Tuning a helical minibinder against shikimate kinase

The surface this binder covers on shikimate kinase from Actinomycetota combines a helical stretch of hydrophobic and charged side chains, a neighboring aromatic patch, and several loops. The binder has 63 residues arranged in three helices.

Target sequence: MSGHAAVLVTGMSGVGKSTTLCGLAKRGYVTVDTDDGDWIEVVDGEPLWREPLIDALLSQRRDAPLFVQGTVANQWRFYDRFDAVVLLTAPTDVVLDRLRLRTNNPFGKSADERARILADIAEVEPLLRQSATHEIDTTRPLPEVIDVLVGIAETAV

Starting binder: DDEEYREALKAYREAFEAAMEAIEESGGEESKELEKELQHIMFSLFLYIIRQYGPEEYRYLFR

Folding the sequences together gives this model.
Amino acid sequence: MSGHAAVLVTGMSGVGKSTTLCGLAKRGYVTVDTDDGDWIEVVDGEPLWREPLIDALLSQRRDAPLFVQGTVANQWRFYDRFDAVVLLTAPTDVVLDRLRLRTNNPFGKSADERARILADIAEVEPLLRQSATHEIDTTRPLPEVIDVLVGIAETAV
Amino acid sequence: DDEEYREALKAYREAFEAAMEAIEESGGEESKELEKELQHIMFSLFLYIIRQYGPEEYRYLFR
Repeated sequence: MSGHAAVLVTGMSGVGKSTTLCGLAKRGYVTVDTDDGDWIEVVDGEPLWREPLIDALLSQRRDAPLFVQGTVANQWRFYDRFDAVVLLTAPTDVVLDRLRLRTNNPFGKSADERARILADIAEVEPLLRQSATHEIDTTRPLPEVIDVLVGIAETAV
Repeated sequence: DDEEYREALKAYREAFEAAMEAIEESGGEESKELEKELQHIMFSLFLYIIRQYGPEEYRYLFR
């Protein structure tokens, strides 16, 4: 068993998962962004973790903390393999604005579309929150978010 | 399509409410574990619904 934590960083698109992981990597921490490479298989249109690969990753001996980023339907199967499950959040309007800028998608342009999106998110967000061990508001400065994540990893072992 | 999405969400809500109600009526410590498992399944089902039936831009919400 590893003496160093495995930490899942999860949440909606636009909350800052990739940015936070990039910042962790720049500080020299071991990171895995499961949206990159071969971690995902698509089954009936649903992106899922390739479970044997995730199992192998979490079974490796570690000489440093591991930060894994992802938000997929089957991630809950691995929650007990992570020492912490960290939900990144931001106010929904901030998330939608970030997504519009990043994708050039007309996401939530009308008042009706925006209200519907907010209602749909409000239905699912509590399910993610209930499963998380920690929550971090990503409207905070990035260095502070990273410091909190590092602290979580250090205290979870 | 918008109507298929609304129908799928309605069915989702009704199934979730019925399942939670059944679990709560059974009571005890075992019901809390079942609630946790149900919540995981319902999260997975919500992602499926938004990808299969939801507006195209929703596919970016949980990437």

All structures and effects on binding here are computational predictions, not measurements. Each round makes replacements in the template, meaning the best design so far, and only an improvement is carried forward.

Round 1 tries Y5R+R63H. Binder Y5 lies against target D120 and hydrogen bonds to it, while the backbone of the terminal R63 bonds to target S13. Under this pair, the interface is predicted to become weaker. The mutant cannot be placed reliably, so its contacts are unknown. Losing the tyrosine ring may matter, but either replacement could be responsible.

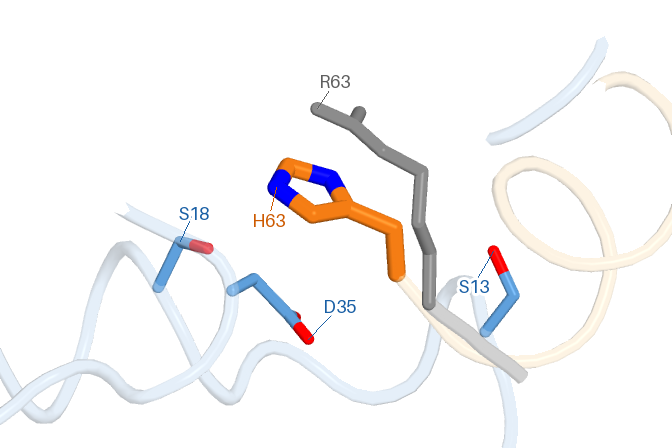
R63H near target S13, S18 and D35, with the old side chain gray, the new one orange and target residues blue. In every panel, a dashed line is a polar contact in that particular model; a bond that most other predictions lack is treated as absent in the text.

Round 2 tries Q52H+Y58F. Binder Q52 hydrogen bonds to the backbone of target D44, and Y58, in helix 3, touches target F107, I117 and D120, hydrogen bonding to the last. The computed effect is unfavorable. No dependable complex emerges, though phenylalanine lacks the hydroxyl for that bond, and histidine may not match glutamine's reach.

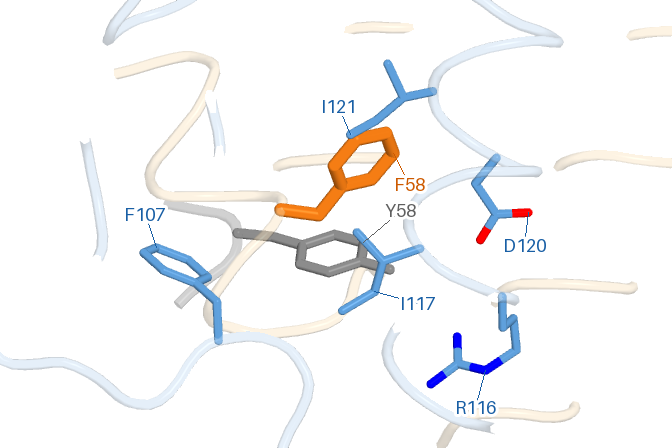
Y58F beside target F107, I117 and D120.

Round 3 tries R13Y+H40M. Binder R13 forms a salt bridge with target E123, and H40 sits against target W76 and Y79 while hydrogen bonding to S131. Predicted affinity turns out lower. The binding geometry is uncertain, but giving up both a charge pair and a polar contact is a plausible cost.

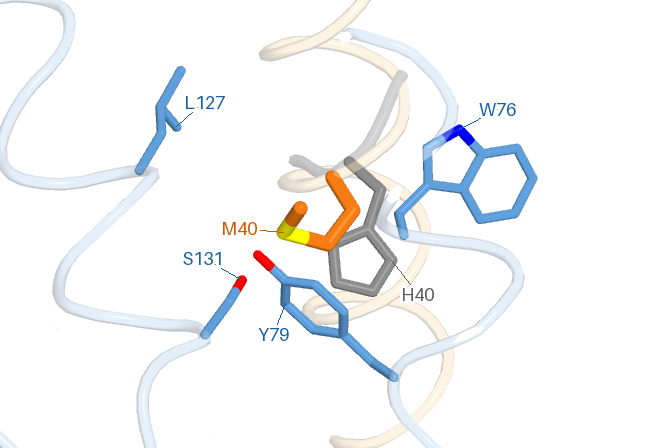
H40M beside target W76, Y79 and S131.

Round 4 tries I50A, at a helix 2 position with no steady target contact. What I50A is expected to do to binding is weaken it. Contacts do not explain this, and the mutant has no reliable placement. Perhaps isoleucine supports the binder's own fold.

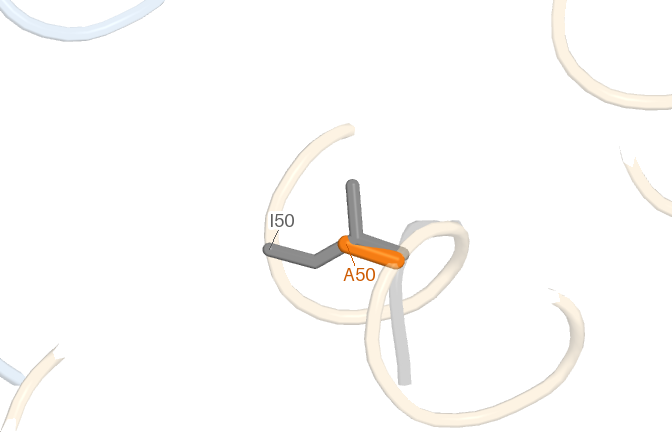
I50A, with no target residue close enough to draw.

Round 5 tries L47V+E57D. Binder L47 touches target A73, while E57 rests on target F107 near the similarly charged E113. Honestly, this mutant looks like a step backward in the prediction. Its contacts are unresolved, but both side chains get shorter and may no longer reach their partners.

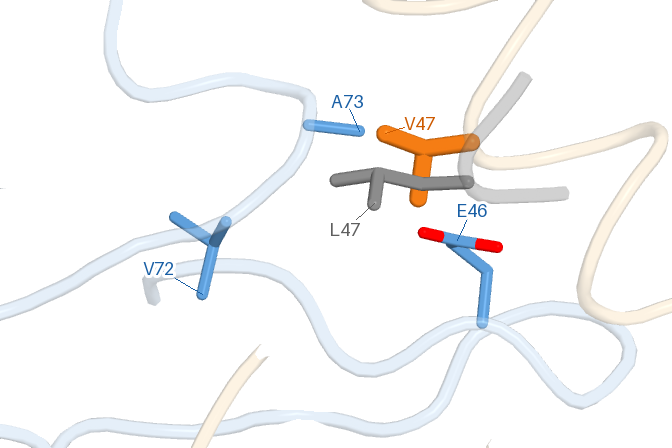
L47V near target E46, V72 and A73.

Round 6 tries F16L, where the helix 1 phenylalanine leans on target L127. Under F16L, the modelled interface becomes weaker, with no trustworthy arrangement to inspect. Since leucine is also hydrophobic, the ring's size or shape probably matters.

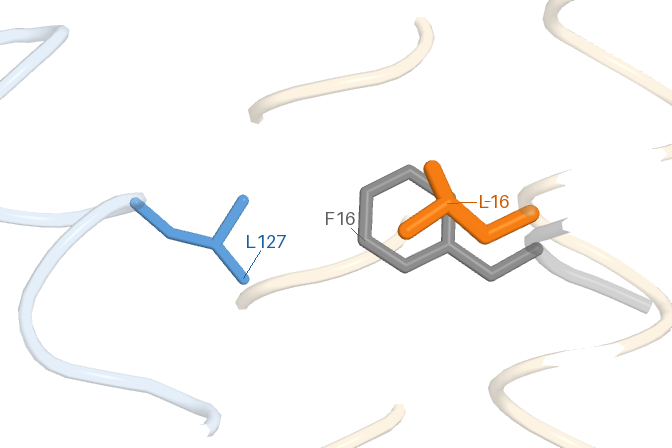
F16L beside target L127.

Round 7 tries F43M+R51M, both in helix 2. Binder F43 meets target V124, L127 and L128, and R51 lies along target E46 and P47, forming a salt bridge with E46. The pair is predicted to be unfavorable. The complex is too uncertain to read, although flexible methionine may fill the hydrophobic patch less well than a ring.

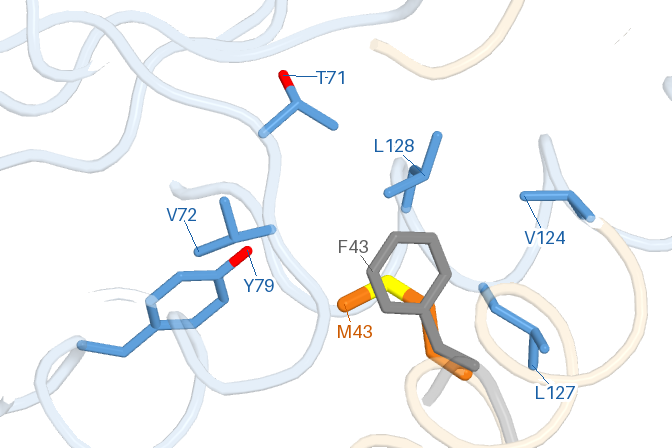
F43M among target V124, L127 and L128.

Round 8 tries L61Q. This helix 3 leucine contacts target M12 and F107 and shares a backbone hydrogen bond with target S13. Computed affinity turns out lower, and no clear binding mode appears. A polar amide probably suits those greasy neighbors poorly.

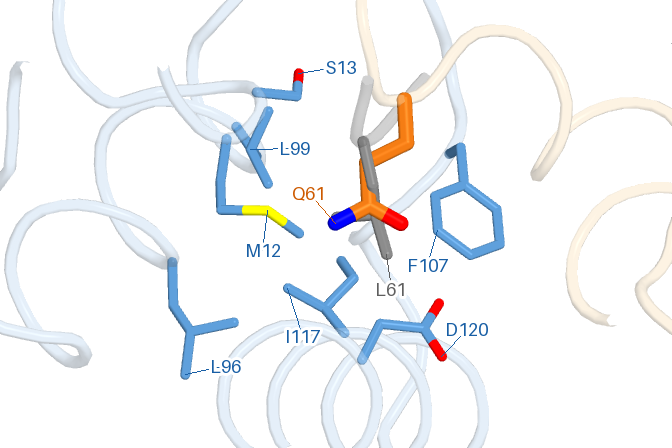
L61Q near target M12, S13 and F107.

Round 9 tries F43W+Y58Q, changing the binder rings that face target L127 and L128, and target F107, I117 and D120, respectively. The expected effect is to weaken binding. With no credible placement, I can only suggest that tryptophan crowds its site or that glutamine covers too little surface.

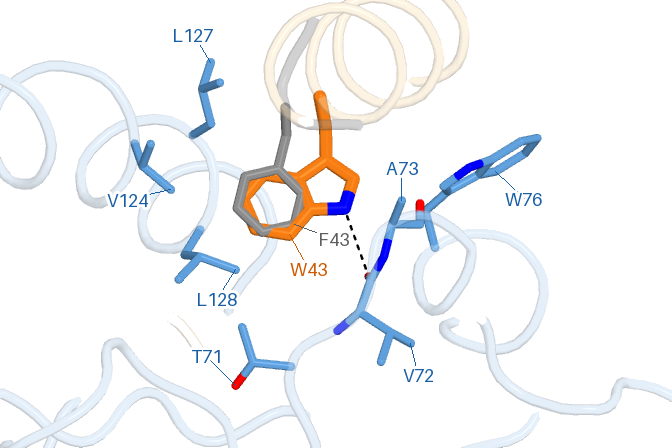
F43W among target A73, W76, V124, L127 and L128.

Round 10 tries F46Y+Y58L. Binder F46 touches target D120 and V124, and Y58 hydrogen bonds to that same aspartate. Honestly, the modelled mutant looks like a setback, and its position is unsettled. Phenylalanine, glutamine and leucine at binder position 58 all accompany losses, which hints that tyrosine matters, but none is tested alone.

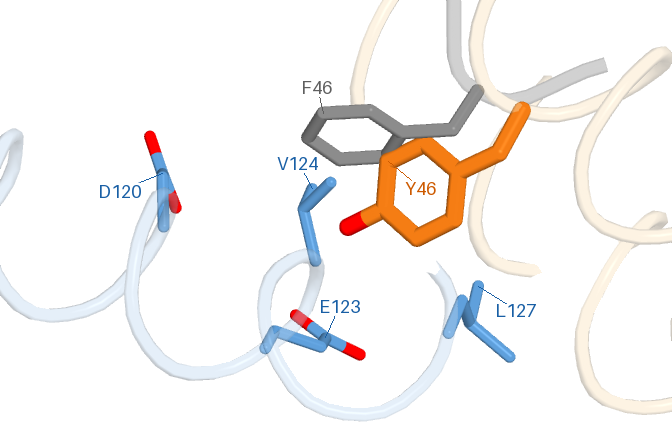
F46Y near target D120, E123, V124 and L127.

Round 11 tries H40L+L47R, still on the starting design. Binder H40 contacts target W76, Y79 and S131, and L47 contacts target A73. The interface is predicted to become weaker. New contacts cannot be assigned, but leucine's side chain cannot hydrogen bond to the serine, and arginine may put a charge in a nonpolar spot.

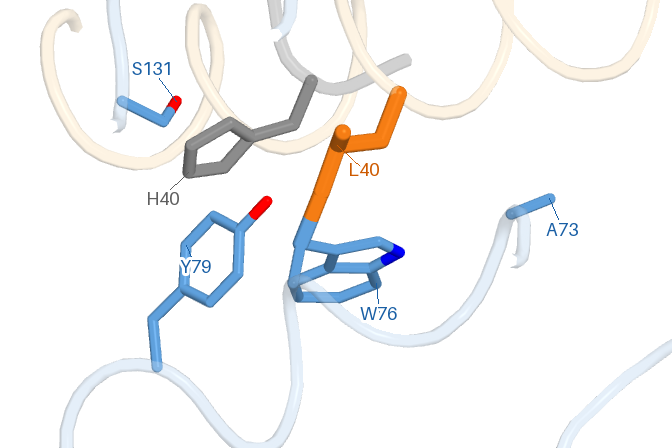
H40L beside target W76, Y79 and S131.

Round 12 tries Q39H+R51Y. Binder Q39 touches target L127 and hydrogen bonds to Q130, while R51 pairs with target E46 and touches P47. The computed effect is strongly favorable, and this becomes the template. H39 rests against target L127 and Q130, and Y51 against target E46 and P47. Elsewhere, the backbone of binder F62 gains a hydrogen bond to target K17, binder R63 reaches target P47 and the D35 backbone, and binder F46 leaves target D120. Rings may fit these surfaces better than flexible polar chains, though the credit cannot be divided.

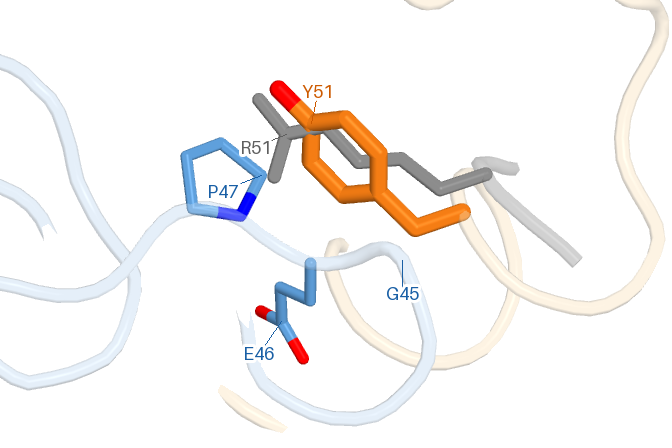
R51Y beside target G45, E46 and P47.

Round 13 tries H40N, at the histidine facing target W76, Y79 and S131. Predicted affinity turns out higher, so N40 joins the template. It keeps the aromatic contacts and the serine hydrogen bond. Binder R13 gains a salt bridge to target D120 and binder F46 reaches target L127, while binder F43, Y60 and F62 lose contact with target V124, F107 and M12, respectively. A smaller polar side chain may let the helix settle differently, but the contacts give no clear explanation.

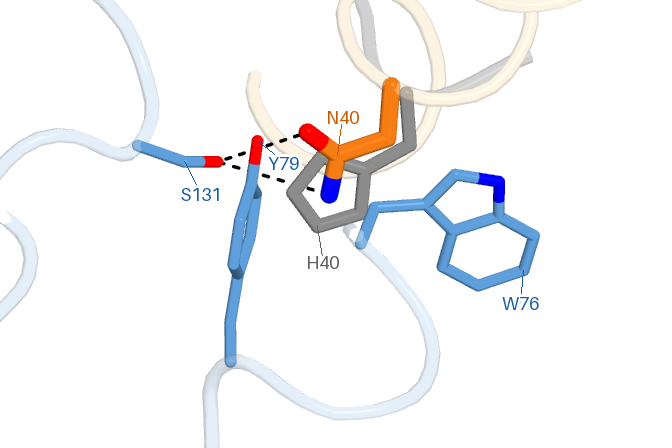
H40N beside target W76, Y79 and S131.

Round 14 tries L9K, at a helix 1 leucine that only grazes target D120. What L9K does to predicted binding is leave it about as is, and the template keeps leucine. K9 forms salt bridges with target D120 and E123, but binder R13 loses its bridge to D120, and some nonpolar contacts shift. The lysine may largely duplicate the arginine's job.

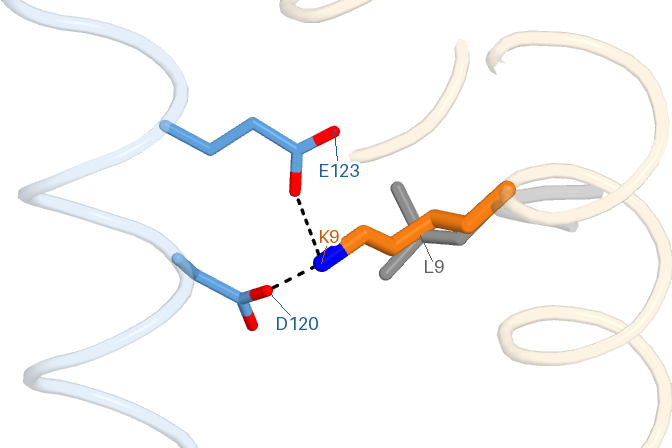
L9K near target D120 and E123.

Round 15 tries H39Y+N40H. Binder H39 touches target L127 and Q130, and N40 touches target W76, Y79 and S131. Honestly, the prediction looks like a wash, so the template stays. Both new residues keep the same partners. Because this undoes the helpful H40N, tyrosine may be compensating, but it is not tested alone.

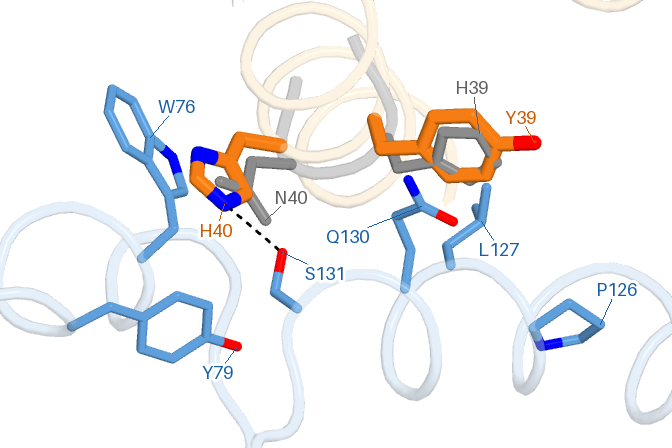
N40H and H39Y near target W76, Y79, L127, Q130 and S131.

Round 16 tries K36I, where the helix 2 lysine lies against target Q130 and S131. The modelled interface becomes neither clearly stronger nor weaker, and the template keeps lysine. I36 touches only Q130, suggesting that the charge and the serine contact contribute little here.

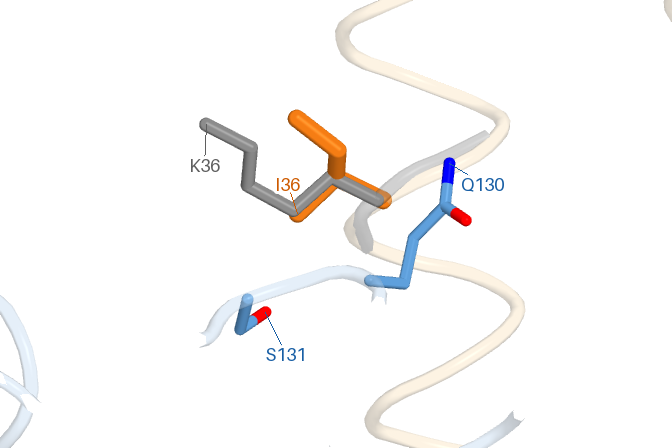
K36I beside target Q130 and S131.

The best design is the starting binder with Q39H+H40N+R51Y. It is predicted to bind far better than the start, with a confidently modelled interface.

Final binder: DDEEYREALKAYREAFEAAMEAIEESGGEESKELEKELHNIMFSLFLYIIYQYGPEEYRYLFR

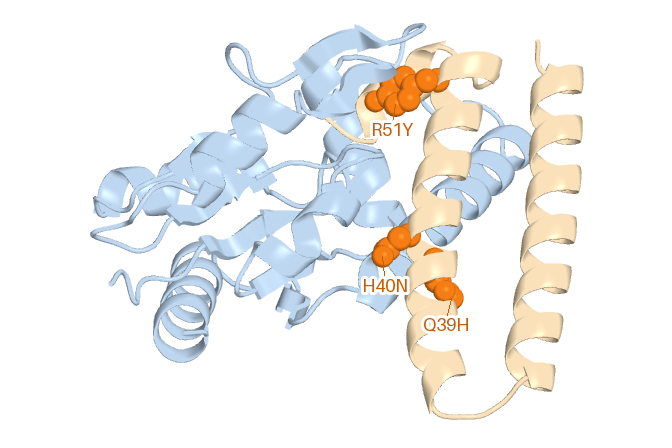
The final complex, with the target pale blue, the binder pale orange and the side chains that differ from the start as orange spheres.

The predictions favor a hydrophobic center, with binder F16, F43 and F46 around target L127, L47 against target V72 and A73, and L61 against target M12. Around it they favor H39 and Y51 as a pair, and a small hydrogen-bonding asparagine at position 40 facing target S131. The best design also keeps Y5 and Y58 hydrogen bonded to target D120, and R13 paired with target D120 and E123, though these are only ever changed alongside other residues. Adding a positive charge at binder position 9 or a hydrophobic residue at 36 brings no predicted gain. The clearest things to avoid are trading the F16 ring for leucine, making L61 polar, and trimming I50, even though it has no steady contact with the target.